The target was an HTH cro/C1-type domain-containing protein from Actinomycetota.

Target sequence: MILVRQEIGDVLRDFRLQKGRTLRQVAGKASVALGYLSEVERGQKEASSEILASVAEALDVPISTIMREVGDRISVLEGLGGFPDVVPDDLVASVEPELSLH

Starting nanobody, numbered sequentially: QVQLQESGGGLVQPGGSLRLSCAASGFTISDYDMYWVRQAPEKGLEWVSTIDDRGGKVYYKDSVKGRFTVSRDNAKNTLYLQMNSLKPEDAAQYYCAKGDSDDGLFNSSGLGFKYRGQGTQVTVSS

A model of the two together, with the target as the first chain:
């Protein structure tokens, strides 16, 4: 079973370590309890949108970058689980050309 | 009690190499994130690298990536920083630091690195 909160926690931890921050430094800057952030990083708590935004700001990492990395990791896990392609070739081939809407 | 002792600093020419050691006691270094940080005179602490407690993945500040290598010897409970191609901007007092525990026990003594050694001086002469 893929637990999204575990992947979010792992990604937040990896960015924190990549930025050279301790858990205490990020928790303090994001105004969250140290123990709460620890549980989020370990996938034991699911962070709200507000908490994710505060932690992302404290890490100086765009939330879009965080979510893209989470998505990439989940995509790998879905492949290991033997999921079929989510868009079969026939479905892709039957889709109308790209919309010109910008 | 938690103690960290840095050594291996010295004077080198630009382009030279040094290997810093961080001997730890009172805890097992592989159980914690460990950090190398440095401080030039009258400047704040600058992060250099992190080695994580899970798989030993190492993260580097961009300006040292490719020149610095972190390793650890668990049998000696010692962390190393191999510094190659040293530049004048690398001159600083170097410290190793212990990260917070992930086991639910938290050090509440404030922001920053509570546990670090006295440091070792790296000087790069032009």
């Amino acid at each position: 079973m893929i637990l999204v909160r575990q992947e979010i926690g792992d990604v937040l931890r990896d960015f924190r370590l990549q930025k050279g921050r301790t858990l205490r430094q990020v928790a303090g800057k994001a105004s969250v309890a140290l123990g709460y952030l620890s549980e989020v990083e370990r996938g034991q708590k699911e962070a709200s949108s507000e908490i994710l935004a505060s932690v992302a700001e404290a890490l100086d990492v765009p939330i879009s970058t965080i979510m893209r990395e989470v998505g990439d990791r989940i995509s790998v896990l879905e492949g290991l689980g033997g999921f079929p392609d989510v868009v079969p070739d026939d479905l892709v081939a039957s889709v109308e050309p790209e919309l010109s809407l910008h | 009690q938690v103690q960290l002792q840095e050594s291996g600093g010295g004077l080198v020419q630009p382009g030279g190499s040094l290997r810093l050691s961080c001997a730890a006691s009172g805890f097992t270094i592989s159980d914690y994130d460990m950090y190398w940080v440095r401080q030039a005179p009258e400047k704040g602490l600058e992060w250099v690298s992190t080695i994580d407690d899970r798989g030993g993945k190492v993260y580097y500040k961009d300006s040292v990536k490719g020149r610095f290598t972190v390793s650890r010897d668990n049998a000696k409970n010692t962390l190393y920083l191999q510094m190659n191609s040293l530049k004048p901007e690398d001159a600083a007092q170097y410290y190793c630091a212990k990260g917070d525990s992930d086991d639910g026990l938290f050090n509440s003594s404030g922001l920053g690195f509570k546990y670090r050694g006295q440091g070792t001086q790296v000087t790069v002469s032009s």

All structures and effects described here were computed, and none was measured by experiment.

## Trial 1: T50Y/G104D/N107Q

In the starting nanobody, Thr50 of CDR2 lay against target Leu17 and hydrogen-bonded to its backbone. In CDR3, Asn107 touched target Arg24 and Gly104 had no steady partner. T50Y/G104D/N107Q was expected to reduce affinity. No reliable pose emerged, and the three effects could not be separated.

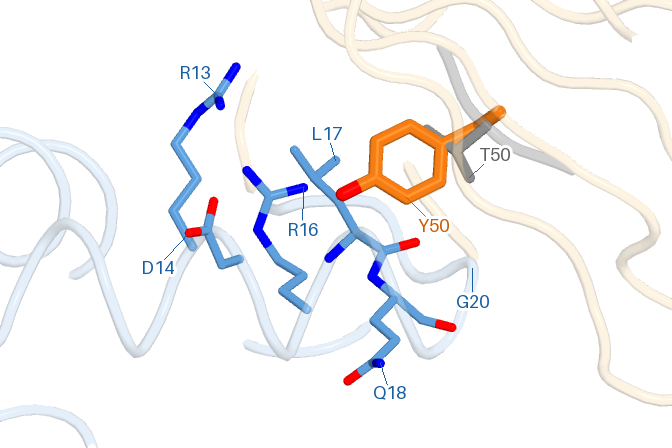
T50Y overlaid on the parent pose near target Leu17, with the old side chain gray, the new one orange and target residues blue. These views use one predicted model apiece and draw its polar contacts as dashes; some don't hold up in repeat predictions, and the text doesn't count them.

## Trial 2: R54F

R54F replaced a CDR2 arginine that formed a salt bridge with target Asp10 and rested against target Arg13 despite their like charges. The modelled interaction became weaker. The variant could not be placed confidently, suggesting that the bridge outweighed any repulsion.

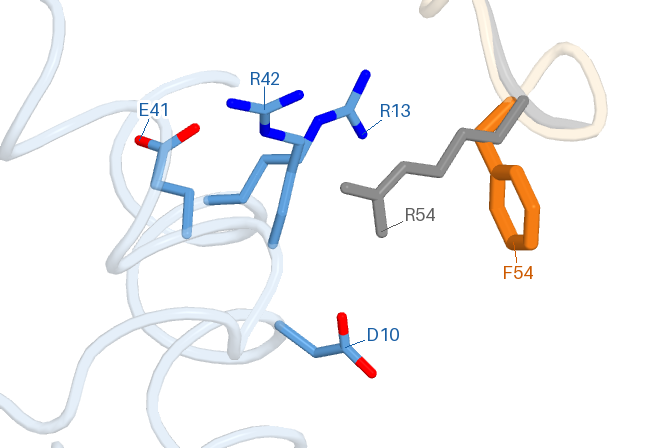
R54F overlaid on the parent pose, with target Asp10 and Arg13.

## Trial 3: G112Y

G112Y put an aromatic ring on a CDR3 glycine that grazed target Thr22, Arg24 and Gln25. By the model, binding was less likely. The pose was uncertain; perhaps the loop, as it then stood, could not accommodate the ring.

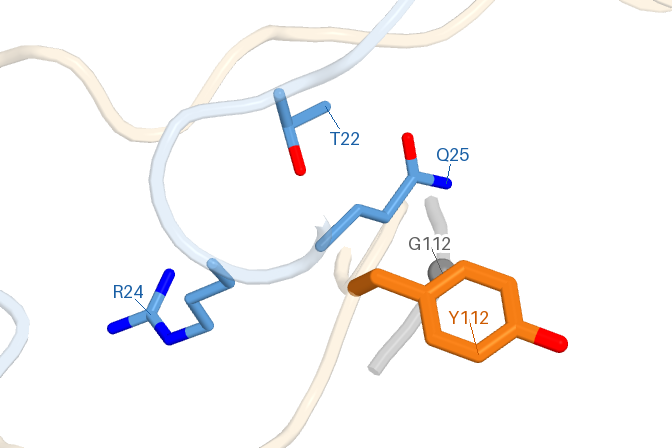
G112Y with target Thr22, Arg24 and Gln25.

## Trial 4: R54Q/F106S/F113S

R54Q/F106S/F113S removed the charge paired with target Asp10 and two CDR3 rings: Phe106, against target Leu34 and Gly35, and Phe113, against target Thr22. Affinity was expected to fall. No dependable pose remained, possibly because charge pairing and nonpolar packing were lost together.

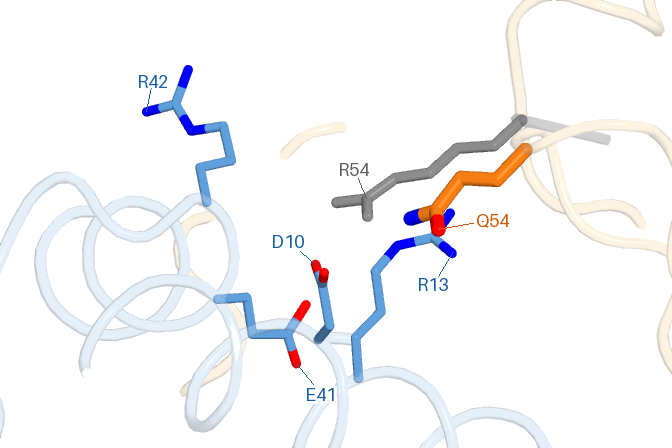
R54Q overlaid on the parent pose, with target Asp10 and Arg13.

## Trial 5: D52E/D53N/R54S

Binder Asp52 and Asp53 both formed salt bridges with target Arg13, while neighbouring Arg54 paired with target Asp10. D52E/D53N/R54S weakened the modelled interaction. Placement was unreliable; lengthening one side chain and neutralizing two plausibly disrupted this charge network.

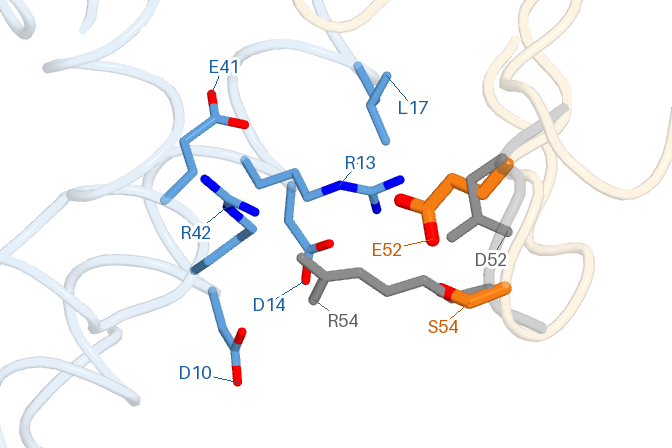
D52E/R54S overlaid on the parent pose, with target Asp10, Arg13 and Leu17.

## Trial 6: R54Y/N107D

R54Y/N107D changed the arginine bridging to target Asp10 and the asparagine touching target Arg24. The variant was less likely to bind, by the model, and had no clear pose. Tyrosine, like phenylalanine, lacks a positive charge, which may have contributed.

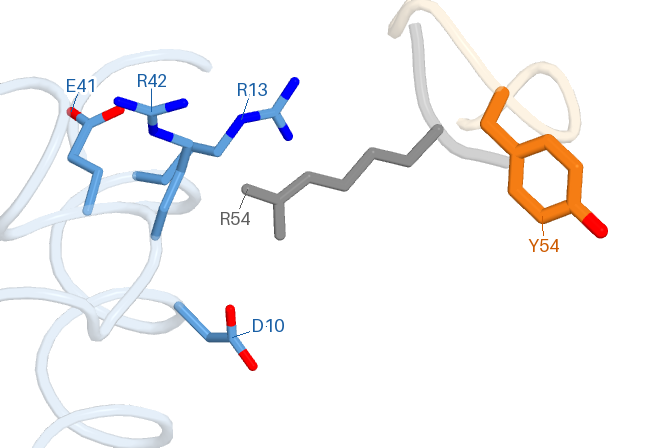
R54Y overlaid on the parent pose, with target Asp10 and Arg13.

## Trial 7: D33K/D103Q

Asp33 of CDR1 paired with target Arg13 and Arg16 and touched target Leu17, whereas Asp103 of CDR3 made no lasting contact. D33K/D103Q was expected to reduce affinity. The complex was poorly defined, probably because the two arginines repelled the lysine, although that edit was not isolated.

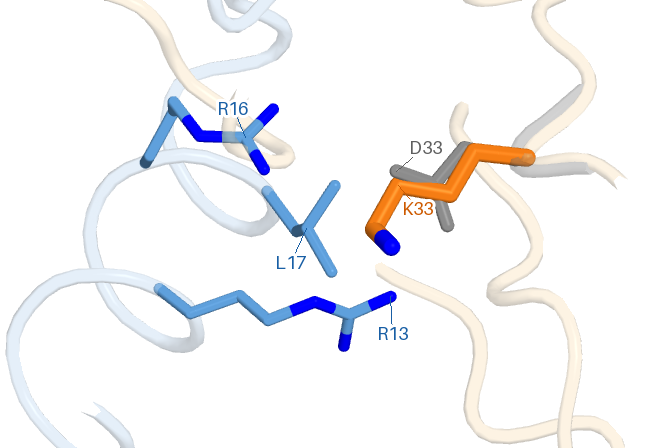
D33K overlaid on the parent pose, with target Arg13, Arg16 and Leu17.

## Trial 8: G112W

G112W placed tryptophan where the binder's glycine skimmed target Thr22, Arg24 and Gln25. The modelled interaction grew weaker, and no trustworthy pose was found. As in trial 3, added bulk or lost flexibility may have disturbed this version of CDR3.

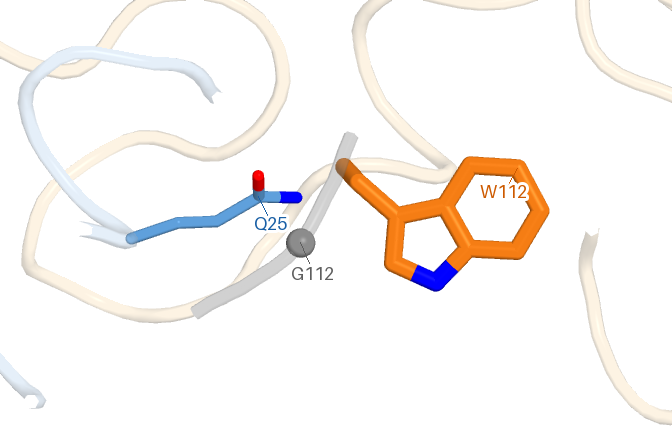
G112W overlaid on the parent pose, with target Gln25.

## Trial 9: D53E

D53E lengthened, by one methylene, a CDR2 acid paired with target Arg13. The model made this variant less likely to bind and left its placement uncertain. Because charge was conserved, the position appeared to need aspartate's shorter reach.

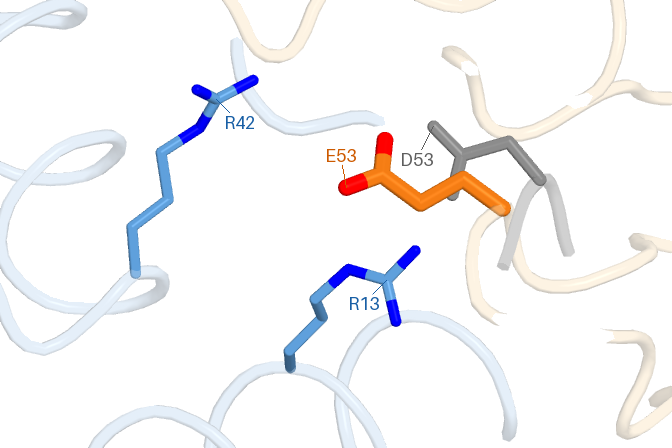
D53E with target Arg13 and Arg42.

## Trial 10: D33E/F106G/N107D

The parent was still the starting nanobody. D33E/F106G/N107D altered the acid bridging target Arg13 and Arg16, the ring against target Leu34 and Gly35, and the asparagine beside target Arg24. The combination was expected to enhance affinity and became the parent.

Binder Glu33 kept both salt bridges, though it left target Leu17 and lay near the like-charged target Glu41. The binder's Gly106 backbone hydrogen-bonded to target Arg24, while its Asp107 only brushed target Thr22 and Arg24. Binder Tyr35 lost its packing against target Gly20 and Arg21. Glycine may have let CDR3 settle more favorably, but no single edit could be credited.

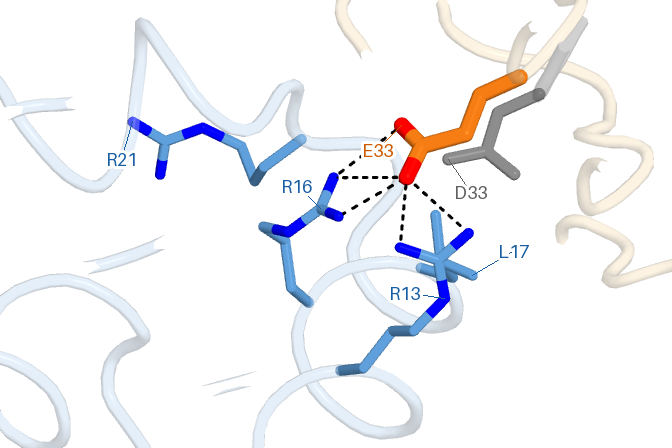
D33E with target Arg13, Arg16, Leu17 and Arg21.

## Trial 11: E33R/Y35L

In CDR1, Glu33 bridged target Arg13 and Arg16, and Tyr35 hydrogen-bonded to the target Arg21 backbone while touching target Thr22. With E33R/Y35L, the modelled interaction became far weaker. No reliable pose survived, consistent with repulsion among arginines and loss of the tyrosine hydroxyl.

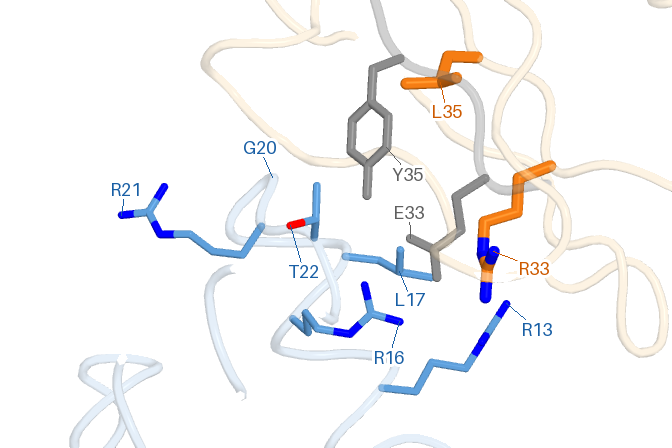
E33R/Y35L with target Arg13, Arg16, Arg21 and Thr22.

## Trial 12: S101D

S101D added an acid at a CDR3 position that lightly touched target Leu23. Expected affinity was essentially unchanged, and the parent was retained. The aspartate merely grazed target Arg24 and Leu34, apparently finding no firm partner for its charge.

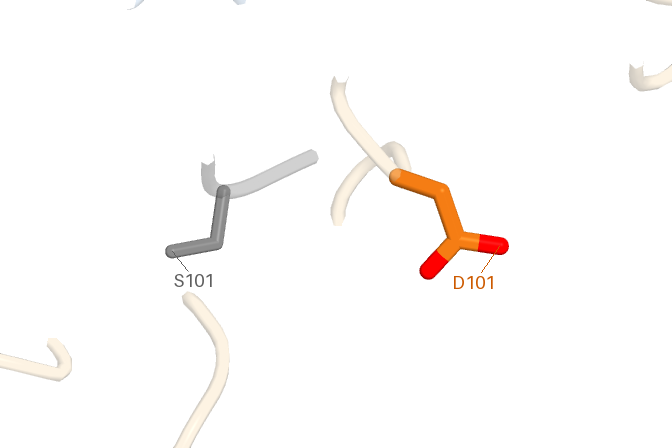
S101D, with the parent overlaid on the variant's pose and no target residue near enough to draw.

## Trial 13: Y35P/Y59P/G110I

Y35P/Y59P/G110I changed three hydrogen-bonding binder residues. Tyr35 engaged the target Arg21 backbone, Tyr59 of CDR2 engaged target Asp14 while covering Leu17 and Gln18 on the same helix, and the Gly110 backbone engaged target Gln25. Binding was far less likely, by the model, and the pose was unresolved. Prolines would remove both tyrosines' contacts and might also distort the backbone.

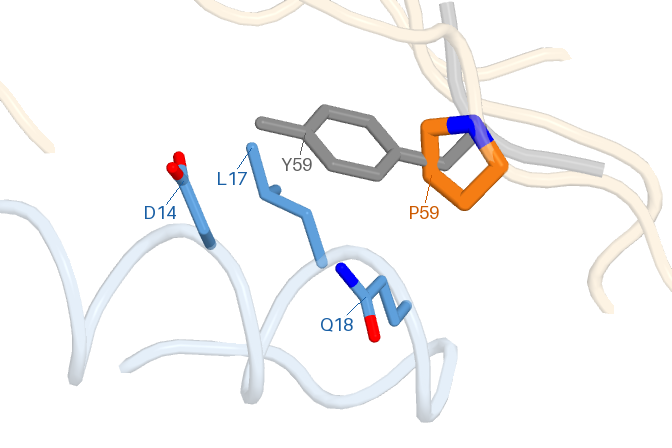
Y59P with target Asp14, Leu17 and Gln18.

## Trial 14: S101D/G112Y

In the parent, Ser101 grazed target Leu23, and Gly112 no longer had a steady contact. S101D/G112Y strengthened the modelled interaction and was carried forward.

The pose shifted, with binder Asp101 forming a salt bridge to target Arg42 and binder Tyr112 lying against target Arg24. That arginine also gained hydrogen bonds from the backbone of binder Leu105 and Asp107, while framework Trp47 lost contact with target Gln18 and Lys19. S101D alone had been neutral and G112Y unfavorable in the starting nanobody, so the tyrosine's benefit seemed to depend on Asp101, the trial 10 edits, or both.

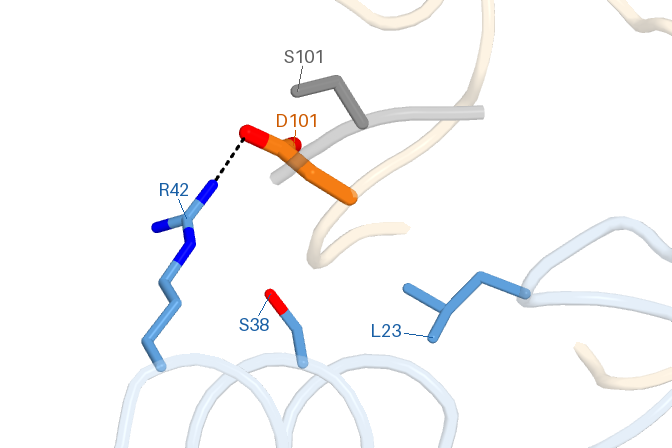
S101D with target Leu23, Ser38 and Arg42.

## Trial 15: R54F

R54F was applied to a parent whose Arg54 contacted target Asp10 and Arg13 and also hydrogen-bonded to the target Glu41 backbone. The edit was expected to reduce affinity greatly. The phenylalanine found no steady partner, and binder Leu105 and Asp107 released target Arg24. New contacts from binder Asp52 to target Leu17 and binder Tyr60 to target Gln18 evidently did not compensate, suggesting that Arg54 helped hold the whole pose.

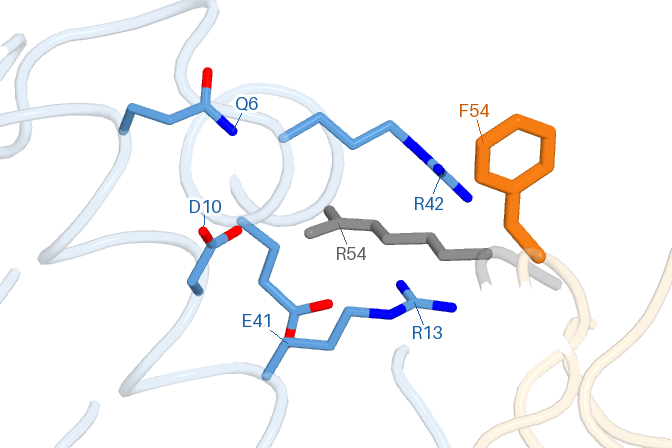
R54F with target Asp10, Arg13 and Glu41.

## Trial 16: G55R

G55R introduced arginine at a CDR2 glycine lacking any stable target contact. The variant was more likely to bind, by the model, and became the parent. The arginine made no steady contact either, but binder Asp52 and Asp102 gained packing against target Leu17 and Ser38, respectively. The effect may have been indirect; the contacts did not establish its cause.

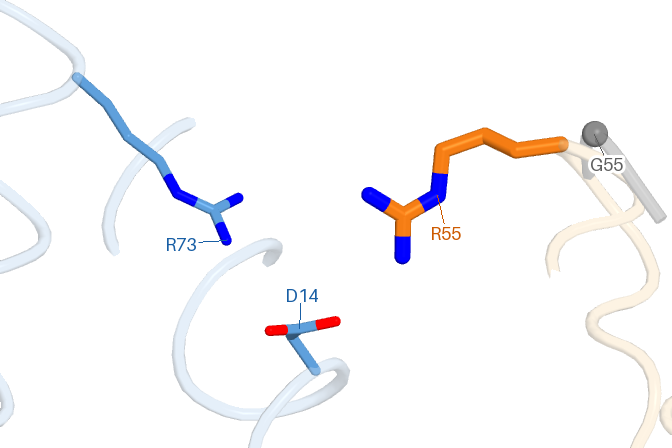
G55R with target Asp14 and Arg73.

## Trial 17: Y59Q/G110Y

Y59Q/G110Y replaced the tyrosine lying across target Asp14, Leu17 and Gln18 and the glycine whose backbone bonded to target Gln25. The modelled interaction weakened sharply, leaving no credible pose. Both positions had also changed in trial 13, so the lost ring, the lost glycine or both could have been responsible.

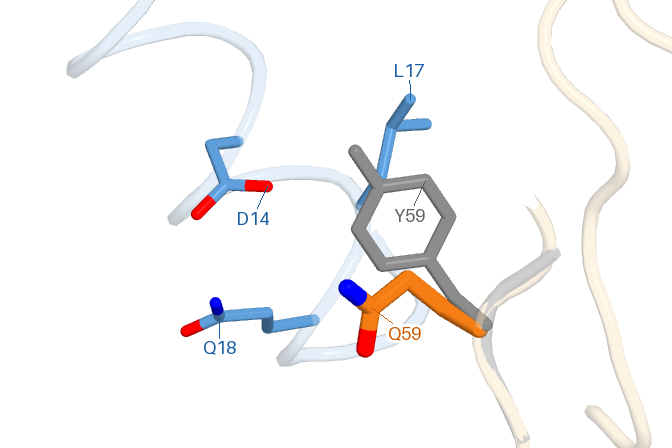
Y59Q overlaid on the parent pose, with target Asp14, Leu17 and Gln18.

## Final design and target preferences

The best design, from trial 16, carried D33E/G55R/S101D/F106G/N107D/G112Y. Its modelled interaction was far stronger than the starting nanobody's, and its interface was predicted with confidence.

Final sequence: QVQLQESGGGLVQPGGSLRLSCAASGFTISDYEMYWVRQAPEKGLEWVSTIDDRRGKVYYKDSVKGRFTVSRDNAKNTLYLQMNSLKPEDAAQYYCAKGDDDDGLGDSSGLYFKYRGQGTQVTVSS

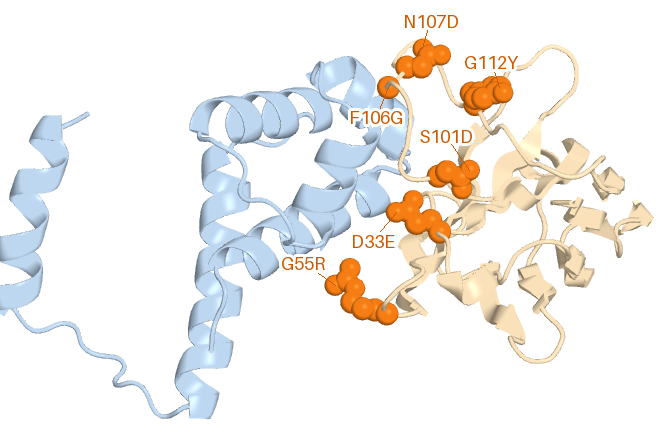
The final complex, with the target pale blue, the binder pale orange and side chains differing from the start as orange spheres.

The predictions favored matching the charges along the target helix bearing Asp10, Arg13, Asp14 and Arg16. Binder Glu33, Asp52 and Asp53 supplied acids for its arginines, while binder Arg54 and Lys57 paired with its aspartates. The binder's aromatic Tyr35, Trp47, Tyr59 and Phe113 covered the adjoining target surface from Leu17 to Thr22.

In CDR3, they favored a loop fitted around target Arg24, with an acid at binder position 100, backbone hydrogen bonds from 105 and 107, and glycines at 106 and 110. Binder Asp101 and Tyr112 helped in combination, although neither remained among the final model's main contacts.

The predictions argued against replacing binder Arg54, lengthening Asp53, or adding a ring at 112 in the unedited loop. On the less direct evidence of combined edits, they also disfavored a positive charge at 33 and the loss of Tyr35, Tyr59 or Gly110.